# Side-chain changes in a minibinder against a peptidase M15A domain

The target is a peptidase M15A C-terminal domain-containing protein from Pseudomonadota, and the sequence used may represent one domain of it.

Target sequence: MQVTKNFTIAELLHSNTAVRKGLDNTPSVDHRANLITACHELFQPVRDALNKPMLISSGYRSPSVNRAVGGSKTSAHCVGYAIDFISPSFGEPAAVAKFLAKELPKRGIKFDQIILEFDQWVHIGFKNQSGEQRGQVLTAKKVHGVTQYSNGIK

Starting minibinder, 70 residues: MTIKEQKEKLRENKPNFPKMMHKVIKELLNEDTSFMTDKQFKKVILQLIKVALKYPDRDEKALKEFKDSL

A model of the two together, with the target as the first chain:
């Protein structure tokens, strides 16, 4: 099913971890609805701003998929509000994150989080599990095996 | 290798990529690249191959041969 001009539900639900480990990644009706809403209100506007293809590596995560990847129990992925992606023809993940952090506010596009994760991809979240749109811009890095968050894109 | 030649090789190798990447590859093949150098476009393809090699439904041998041909 085409959700927006540039995104299908299949790519928003894709999980290599689910396939590899035989895990169910079927969203509830409510979580599926959240994913569709976030796609219309955030992910498609992000695609429009970049004006370059986005390759989604992780969207919705069922509880079992989330446990398998070591995700937080409060992850926005678990309620259908977040995606992890790259945009190689736009630039490196850090450049993508920096651009969006400046551009989305200019366009009046509300979001909860933009996170540069491990210098490898961008996490973009529409709302947290409490429904907030905090507008956070963060960098996540491994420091001695522990994930550390800092403000800004570094 | 020119961007035109690189696009042709990418088009030929599209079936060797994971199915979930096919839509993004199609978008890239149709993109206006007049602002890019041949070297910049090669880096985009190399990144796509790097990502593809992490997926179970890729043709690993074919993608490594594609990488080496660039």
């Amino acid at each position: 099913m085409q959700v927006t001009k540039n995104f299908t539900i299949a790519e928003l639900l894709h999980s290599n971890t689910a396939v590899r480990k035989g895990l169910d990644n079927t969203p509830s009706v409510d979580h599926r609805a959240n994913l569709i809403t976030a796609c219309h209100e955030l992910f498609q506007p992000v695609r429009d701003a970049l004006n370059k293809p986005m390759l989604i590596s992780s969207g919705y995560r069922s509880p079992s998929v989330n446990r398998a990847v070591g995700g937080s129990k409060t992850s926005a992925h678990c309620v259908g509000y977040a995606i992890d992606f790259i945009s190689p023809s736009f630039g490196e993940p850090a450049a993508v994150a920096k651009f969006l952090a400046k551009e989305l506010p200019k366009r009046g596009i509300k979001f909860d989080q933009i996170i540069l994760e491990f210098d490898q991809w961008v996490h973009i979240g529409f709302k947290n599990q409490s429904g907030e749109q905090r507008g956070q811009v963060l960098t996540a890095k491994k420091v001695h095996g522990v994930t550390q968050y800092s403000n800004g894109i570094k | 290798m020119t961007i035109k030649e690189q696009k042709e090789k990418l088009r030929e190798n599209k079936p060797n990529f994971p199915k979930m990447m096919h839509k993004v590859i199609k978008e890239l093949l149709n993109e206006d690249t007049s602002f890019m150098t041949d070297k910049q476009f090669k880096k985009v393809i190399l990144q796509l191959i790097k990502v593809a090699l992490k997926y179970p439904d890729r043709d690993e041998k074919a993608l490594k041969e594609f990488k080496d041909s660039l």

The site centres on target Leu55, a hydrophobic strand residue, with Pro53 and Pro88 in nearby loops and polar residues such as Glu11, His14, Asn16, Arg47 and Lys52 around it. The binder meets this surface with its second and third helices and adjoining loops.

Each candidate is made from the best design so far, the incumbent, and compared with it. All structures and changes in binding are predicted by computation, not measured.

## Glu27Tyr

With Glu27Tyr, in helix 2, predicted affinity is far lower. The original glutamate forms a salt bridge with target Arg47 and rests against target Pro53. Tyrosine removes the charge and adds bulk, either of which could matter, but the candidate cannot be placed reliably on the target.

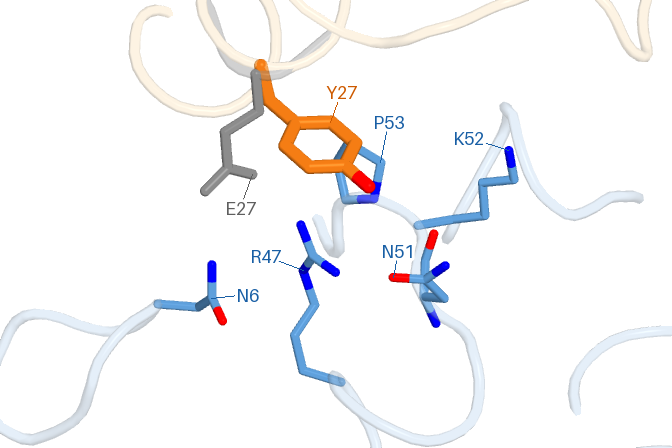
Glu27Tyr overlaid on the incumbent's pose near target Arg47 and Pro53, with the old side chain gray, the new one orange and target residues blue. The close-ups each come from a single predicted structure, whose polar contacts are dashed; only those that persist from model to model count as bonds in the text.

## Glu27Asp + Lys54Ala

Glu27Asp + Lys54Ala gives a poorer predicted binder, with no well-defined binding mode. Aspartate keeps the charge but is one methylene shorter, and may reach target Arg47 less easily. Binder Lys54, in helix 3, only grazes target Gln120, though its removal could also contribute.

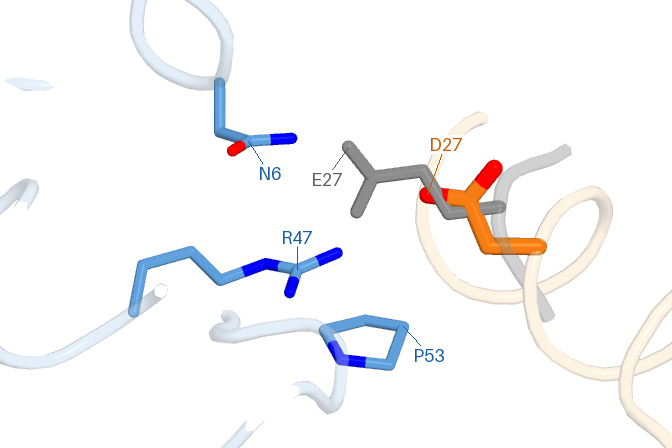
Glu27Asp beside target Asn6, Arg47 and Pro53.

## Glu31Arg

The Glu31Arg candidate is expected to be a much weaker binder. Glu31, in a binder loop, lies against target Lys52 and pairs with its charge. Arginine would put like charges together, a plausible cause, although the new complex is too uncertain to confirm it.

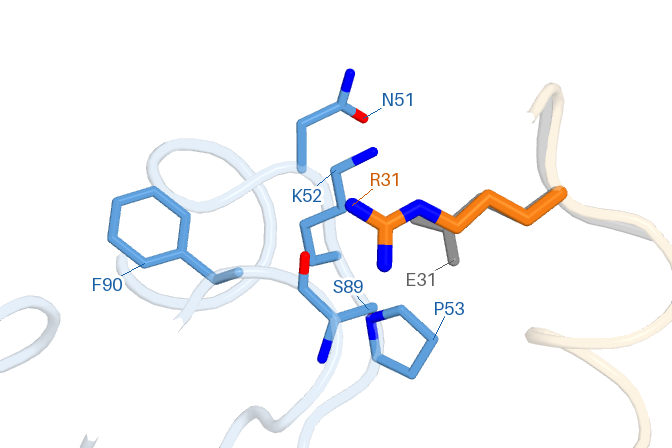
Glu31Arg overlaid on the incumbent's pose, with target Lys52, Pro53 and Ser89.

## Glu27Lys + Phe35Leu

Predicted affinity is far lower for Glu27Lys + Phe35Leu, and no dependable pose emerges. Lysine would turn the attraction to target Arg47 into repulsion. The binder's loop residue Phe35 has no consistent target contact here, but its replacement cannot be assumed harmless.

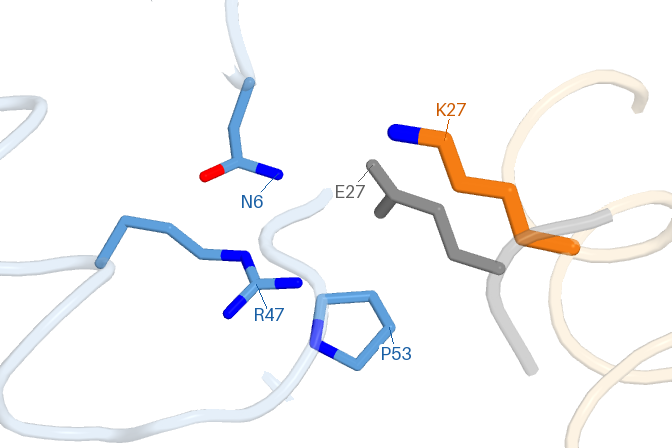
Glu27Lys with target Asn6, Arg47 and Pro53.

## Met21Tyr + Glu27Trp

Met21Tyr + Glu27Trp, both in helix 2, makes a much poorer predicted binder. The flexible Met21 lies on target Leu55, where a rigid ring may fit badly, while tryptophan forfeits the salt bridge to target Arg47. The candidate's placement is unresolved, and the two effects cannot be separated.

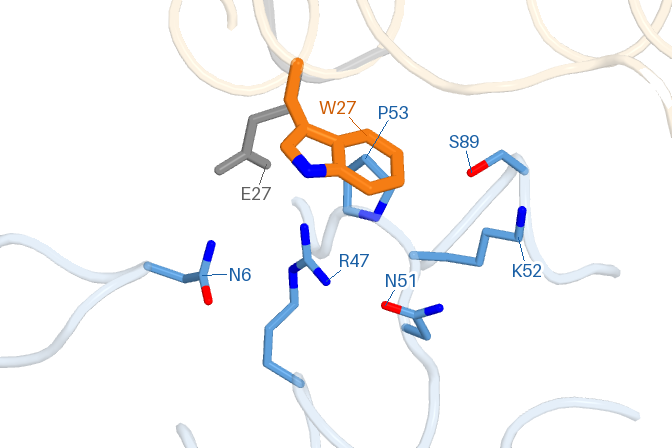
Glu27Trp overlaid on the incumbent's pose, near target Arg47, Lys52 and Pro53.

## Met20Arg

Met20Arg is expected to give a weaker binder. This helix 2 methionine leans on target His14, beside the hydrophobic centre of the site. Partly burying a charge there is probably costly, although the arginine's position is uncertain.

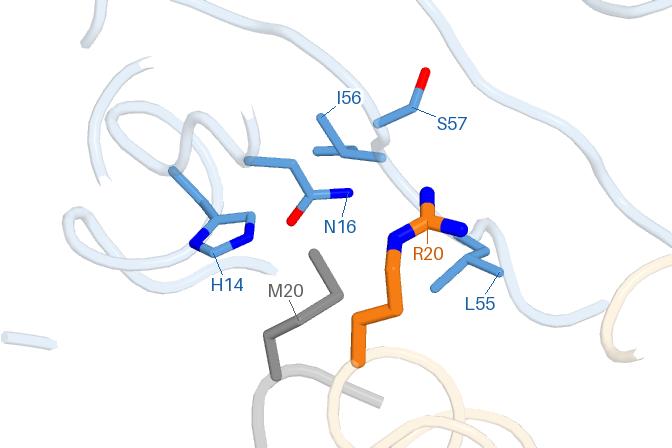
Met20Arg among target His14, Asn16 and Leu55.

## Lys23Gln

Lys23Gln lowers predicted affinity. From helix 2, the lysine lies along target Glu11, forms a salt bridge with it and hydrogen bonds to the backbone of target Asn6. Shorter and neutral, glutamine cannot keep the ion pair, which may explain the decline; its own contacts are unresolved.

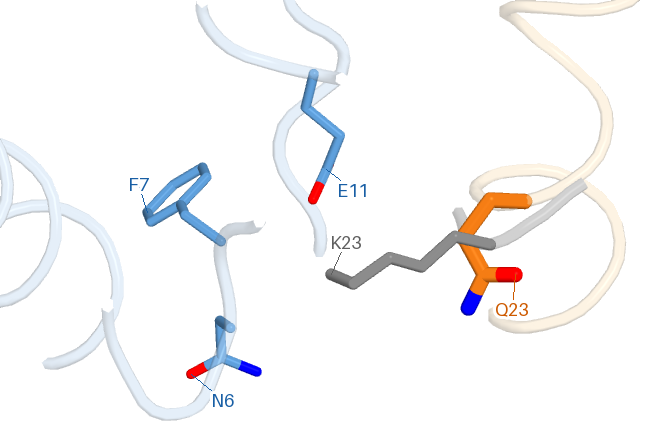
Lys23Gln with target Asn6, Phe7 and Glu11.

## Leu28Ile + Lys43Asn

Leu28Ile + Lys43Asn gives a much better predicted binder, which replaces the starting design as incumbent. In helix 2, Leu28 only brushes target Pro53 and Ser89, whereas isoleucine, branched closer to the backbone, settles against that proline. In helix 3, Lys43 has no regular partner, whereas asparagine hydrogen bonds to target Glu92.

Elsewhere, binder Pro56 gains contact with target Val19, and binder Val44 leaves target Ser89. Closer packing and the new hydrogen bond are both plausible causes, and neither change is tested alone.

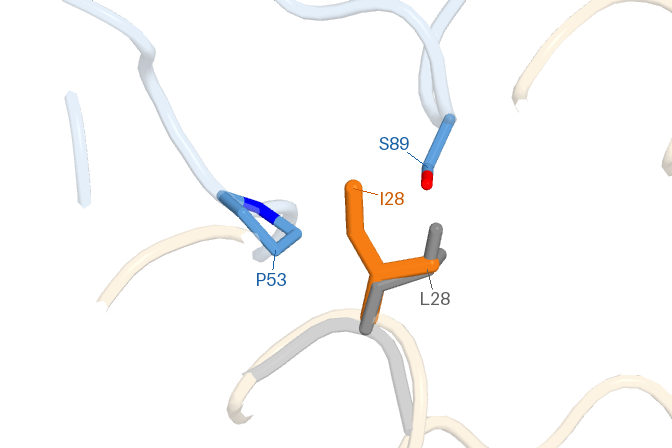
Leu28Ile beside target Pro53 and Ser89.

## Met20Tyr + Lys23Asp

Predicted affinity is essentially unchanged by Met20Tyr + Lys23Asp, and the incumbent stays. Met20 touches target Ala10, Glu11 and His14; tyrosine instead lies against target His14 and Leu55 and hydrogen bonds to target Asn16. Aspartate loses the lysine's bonds to target Asn6 and Glu11.

Binder Gln47 and Leu48 gain contacts with target Gly91 and Pro88, while binder Ile28, Glu31 and Pro56 lose interactions with target Pro53, Lys52 and Val19, respectively. Gains may offset losses, so neither change need be neutral alone.

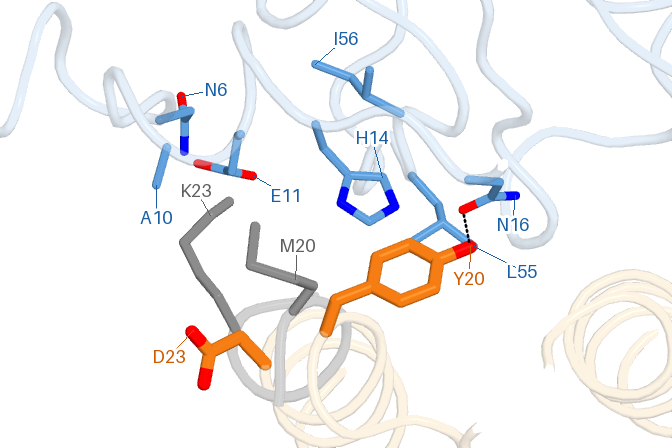
Met20Tyr + Lys23Asp with target Asn6, Glu11, His14, Asn16 and Leu55.

## Gln47Arg

Gln47Arg, in helix 3, yields a poorer predicted binder. Arginine rests on target Pro88 as glutamine does, but the binder shifts. Its Leu48 gains contact with that proline, while its Glu31, Val51 and Pro56 lose their respective interactions with target Ser89, Leu55 and Val19. The longer, charged side chain seems to be accommodated at the expense of the wider interface.

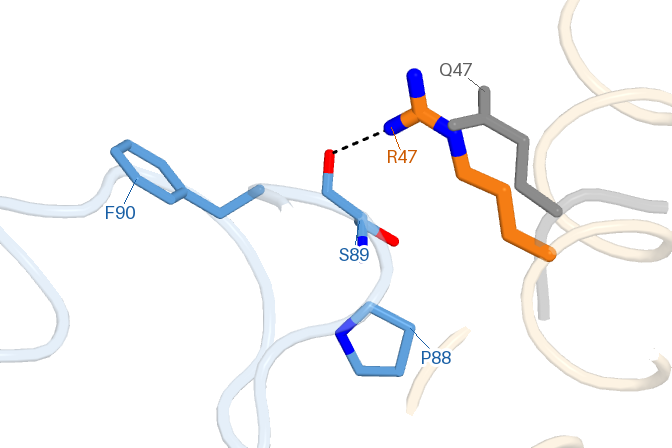
Gln47Arg near target Pro88, Ser89 and Phe90, with the earlier binder overlaid on the candidate's pose.

## Val44Ala

The Val44Ala candidate is expected to be a stronger binder and becomes the incumbent. Alanine preserves this helix 3 position's contact with target Pro88. Binder Leu48 now also meets that proline, binder Met36 reaches target Ser89, and binder Gln47 hydrogen bonds to the backbone of target Gly91. The smaller side chain probably lets the helix sit more closely against this target loop.

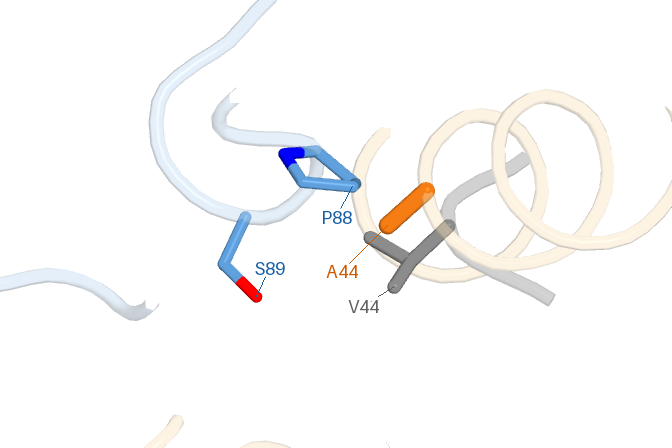
Val44Ala beside target Pro88 and Ser89.

## Lys54Ile

Lys54Ile sharply lowers predicted affinity. In the current incumbent, this helix 3 lysine hydrogen bonds to target Gln120. Isoleucine's side chain cannot do so, which suggests a need for polar reach here, though the candidate has no trustworthy pose to inspect.

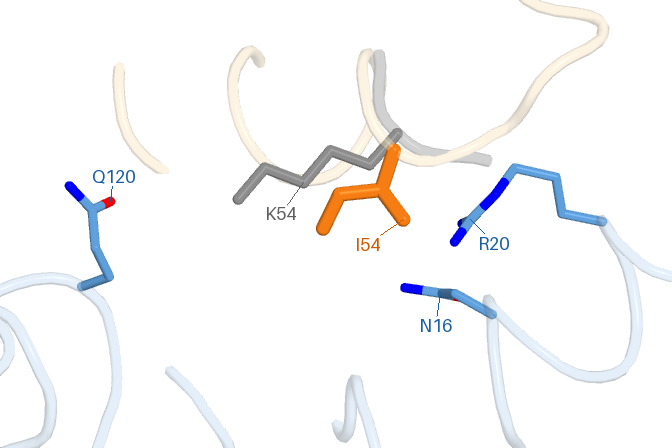
Lys54Ile with target Asn16, Arg20 and Gln120.

## Phe35Ile

Phe35Ile produces a far poorer predicted binder. The loop phenylalanine now lies against target Lys52, whereas isoleucine makes no lasting contact and the binder adopts another pose. The lost contact may not be the whole explanation, since a β-branched residue could also alter the loop's shape.

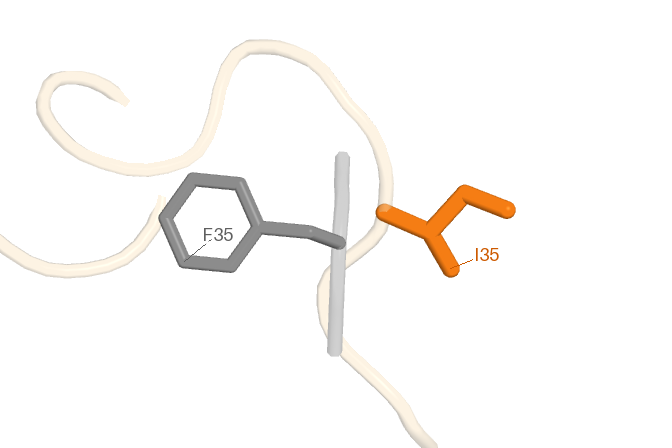
Phe35Ile, with the earlier binder overlaid on the candidate's pose.

## Gln47Lys + Asp59Ser

With Gln47Lys + Asp59Ser, the candidate is expected to be a much weaker binder. Binder Gln47 fits against target Pro88 and Glu92 and bonds to the backbone of target Gly91; lysine keeps none of this, and the binder docks differently. Loop position 59 has no stable target contact before or after, so losing the glutamine is the likelier, though unproven, cause.

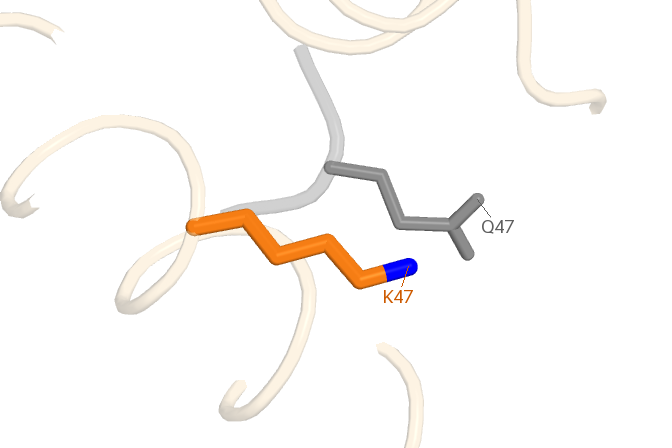
Gln47Lys, with the earlier binder superimposed on the candidate's pose.

## Ile28Asn

Predicted affinity is much lower with Ile28Asn. The helix 2 contact with target Pro53 disappears and the binding mode changes. Asparagine is not much smaller than isoleucine but is polar, and presumably a poor partner for the proline's nonpolar ring.

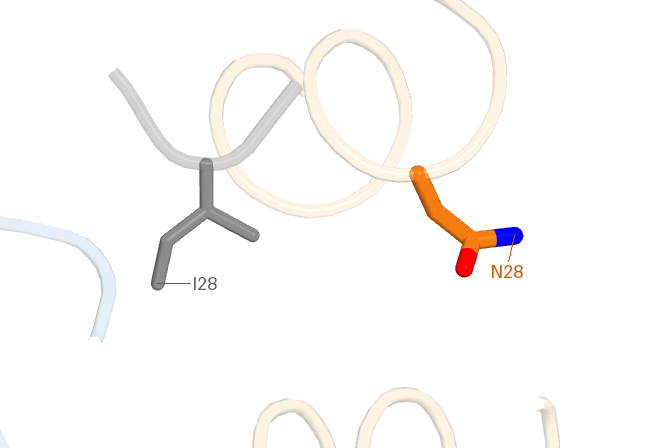
Ile28Asn, with the earlier binder laid over the candidate's pose.

## Ile28His + Gln47Trp

Ile28His + Gln47Trp is a far poorer predicted binder. Histidine still touches target Pro53, but in a different overall pose, and tryptophan retains none of the glutamine's contacts with target Pro88, Gly91 and Glu92. The indole may be too large for that loop, although histidine could share responsibility.

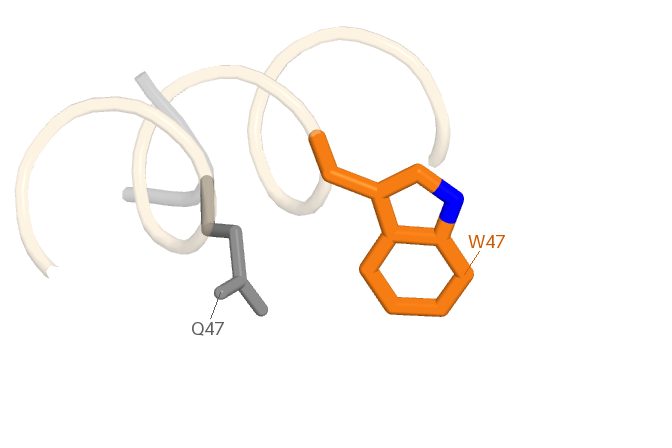
Gln47Trp, with the earlier binder overlaid on the candidate's pose.

## Phe35Lys + Tyr55Glu

Predicted affinity is higher with Phe35Lys + Tyr55Glu, and both loop changes are carried forward. Glutamate keeps the tyrosine's contact with target Asn16 and adds a hydrogen bond to target His14, while the backbone of binder Lys54 gains one to target Asn16. These bonds may account for the gain, though the changes are not separated.

Binder Lys35 gives up the contact with target Lys52. That contact therefore appears dispensable here, and its loss alone does not readily explain Phe35Ile.

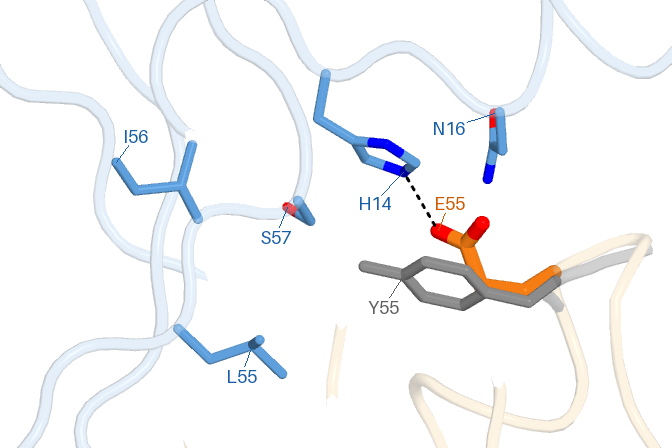
Tyr55Glu with target His14, Asn16 and Leu55.

## The resulting design and what the target wants

The best design carries Leu28Ile + Phe35Lys + Lys43Asn + Val44Ala + Tyr55Glu. It is expected to be a much stronger binder than the start, and its interface is modelled with confidence.

Final sequence: MTIKEQKEKLRENKPNFPKMMHKVIKEILNEDTSKMTDKQFKNAILQLIKVALKEPDRDEKALKEFKDSL

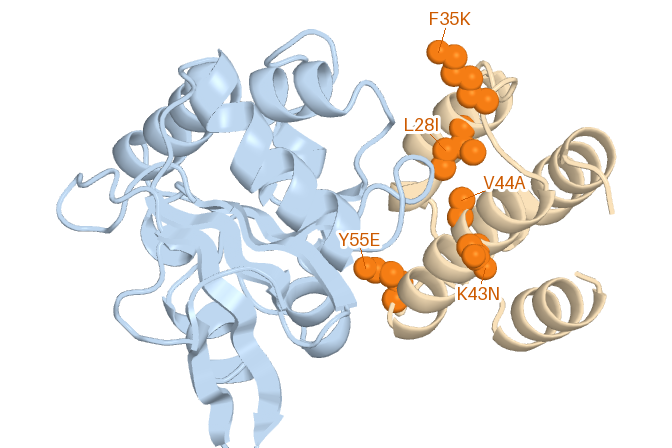
The whole final complex, with the target pale blue, the binder pale orange and side chains that differ from the start as orange spheres.

The predictions favor a nonpolar centre, with binder Met20, Met21, Val24 and Val51 covering target Leu55, and binder Ile28 against target Pro53. At target Pro88 they favor a small residue at binder position 44, alongside Leu48 and a Gln47 that bonds to the target backbone. Binder Asn43 is retained, but its hydrogen bond does not persist in the final model.

Around this centre, the preference is for matched polar groups: binder Lys23 with target Glu11, binder Glu31 with target Lys52 and Ser89, binder Lys54 with target Gln120, and binder Glu55 with target His14. Lys23 is replaceable without predicted loss in the candidate that also carries Tyr20. Glutamate remains the favored residue at binder position 27, although the final model shows it touching target Pro53 without the initial salt bridge.

In the binder, the predictions argue against arginine at 20 or 31, tyrosine at 27, asparagine at 28, isoleucine at 35 or 54, and basic or bulky replacements for Gln47. Overall, they favor snug nonpolar packing and well-placed polar partners over added bulk.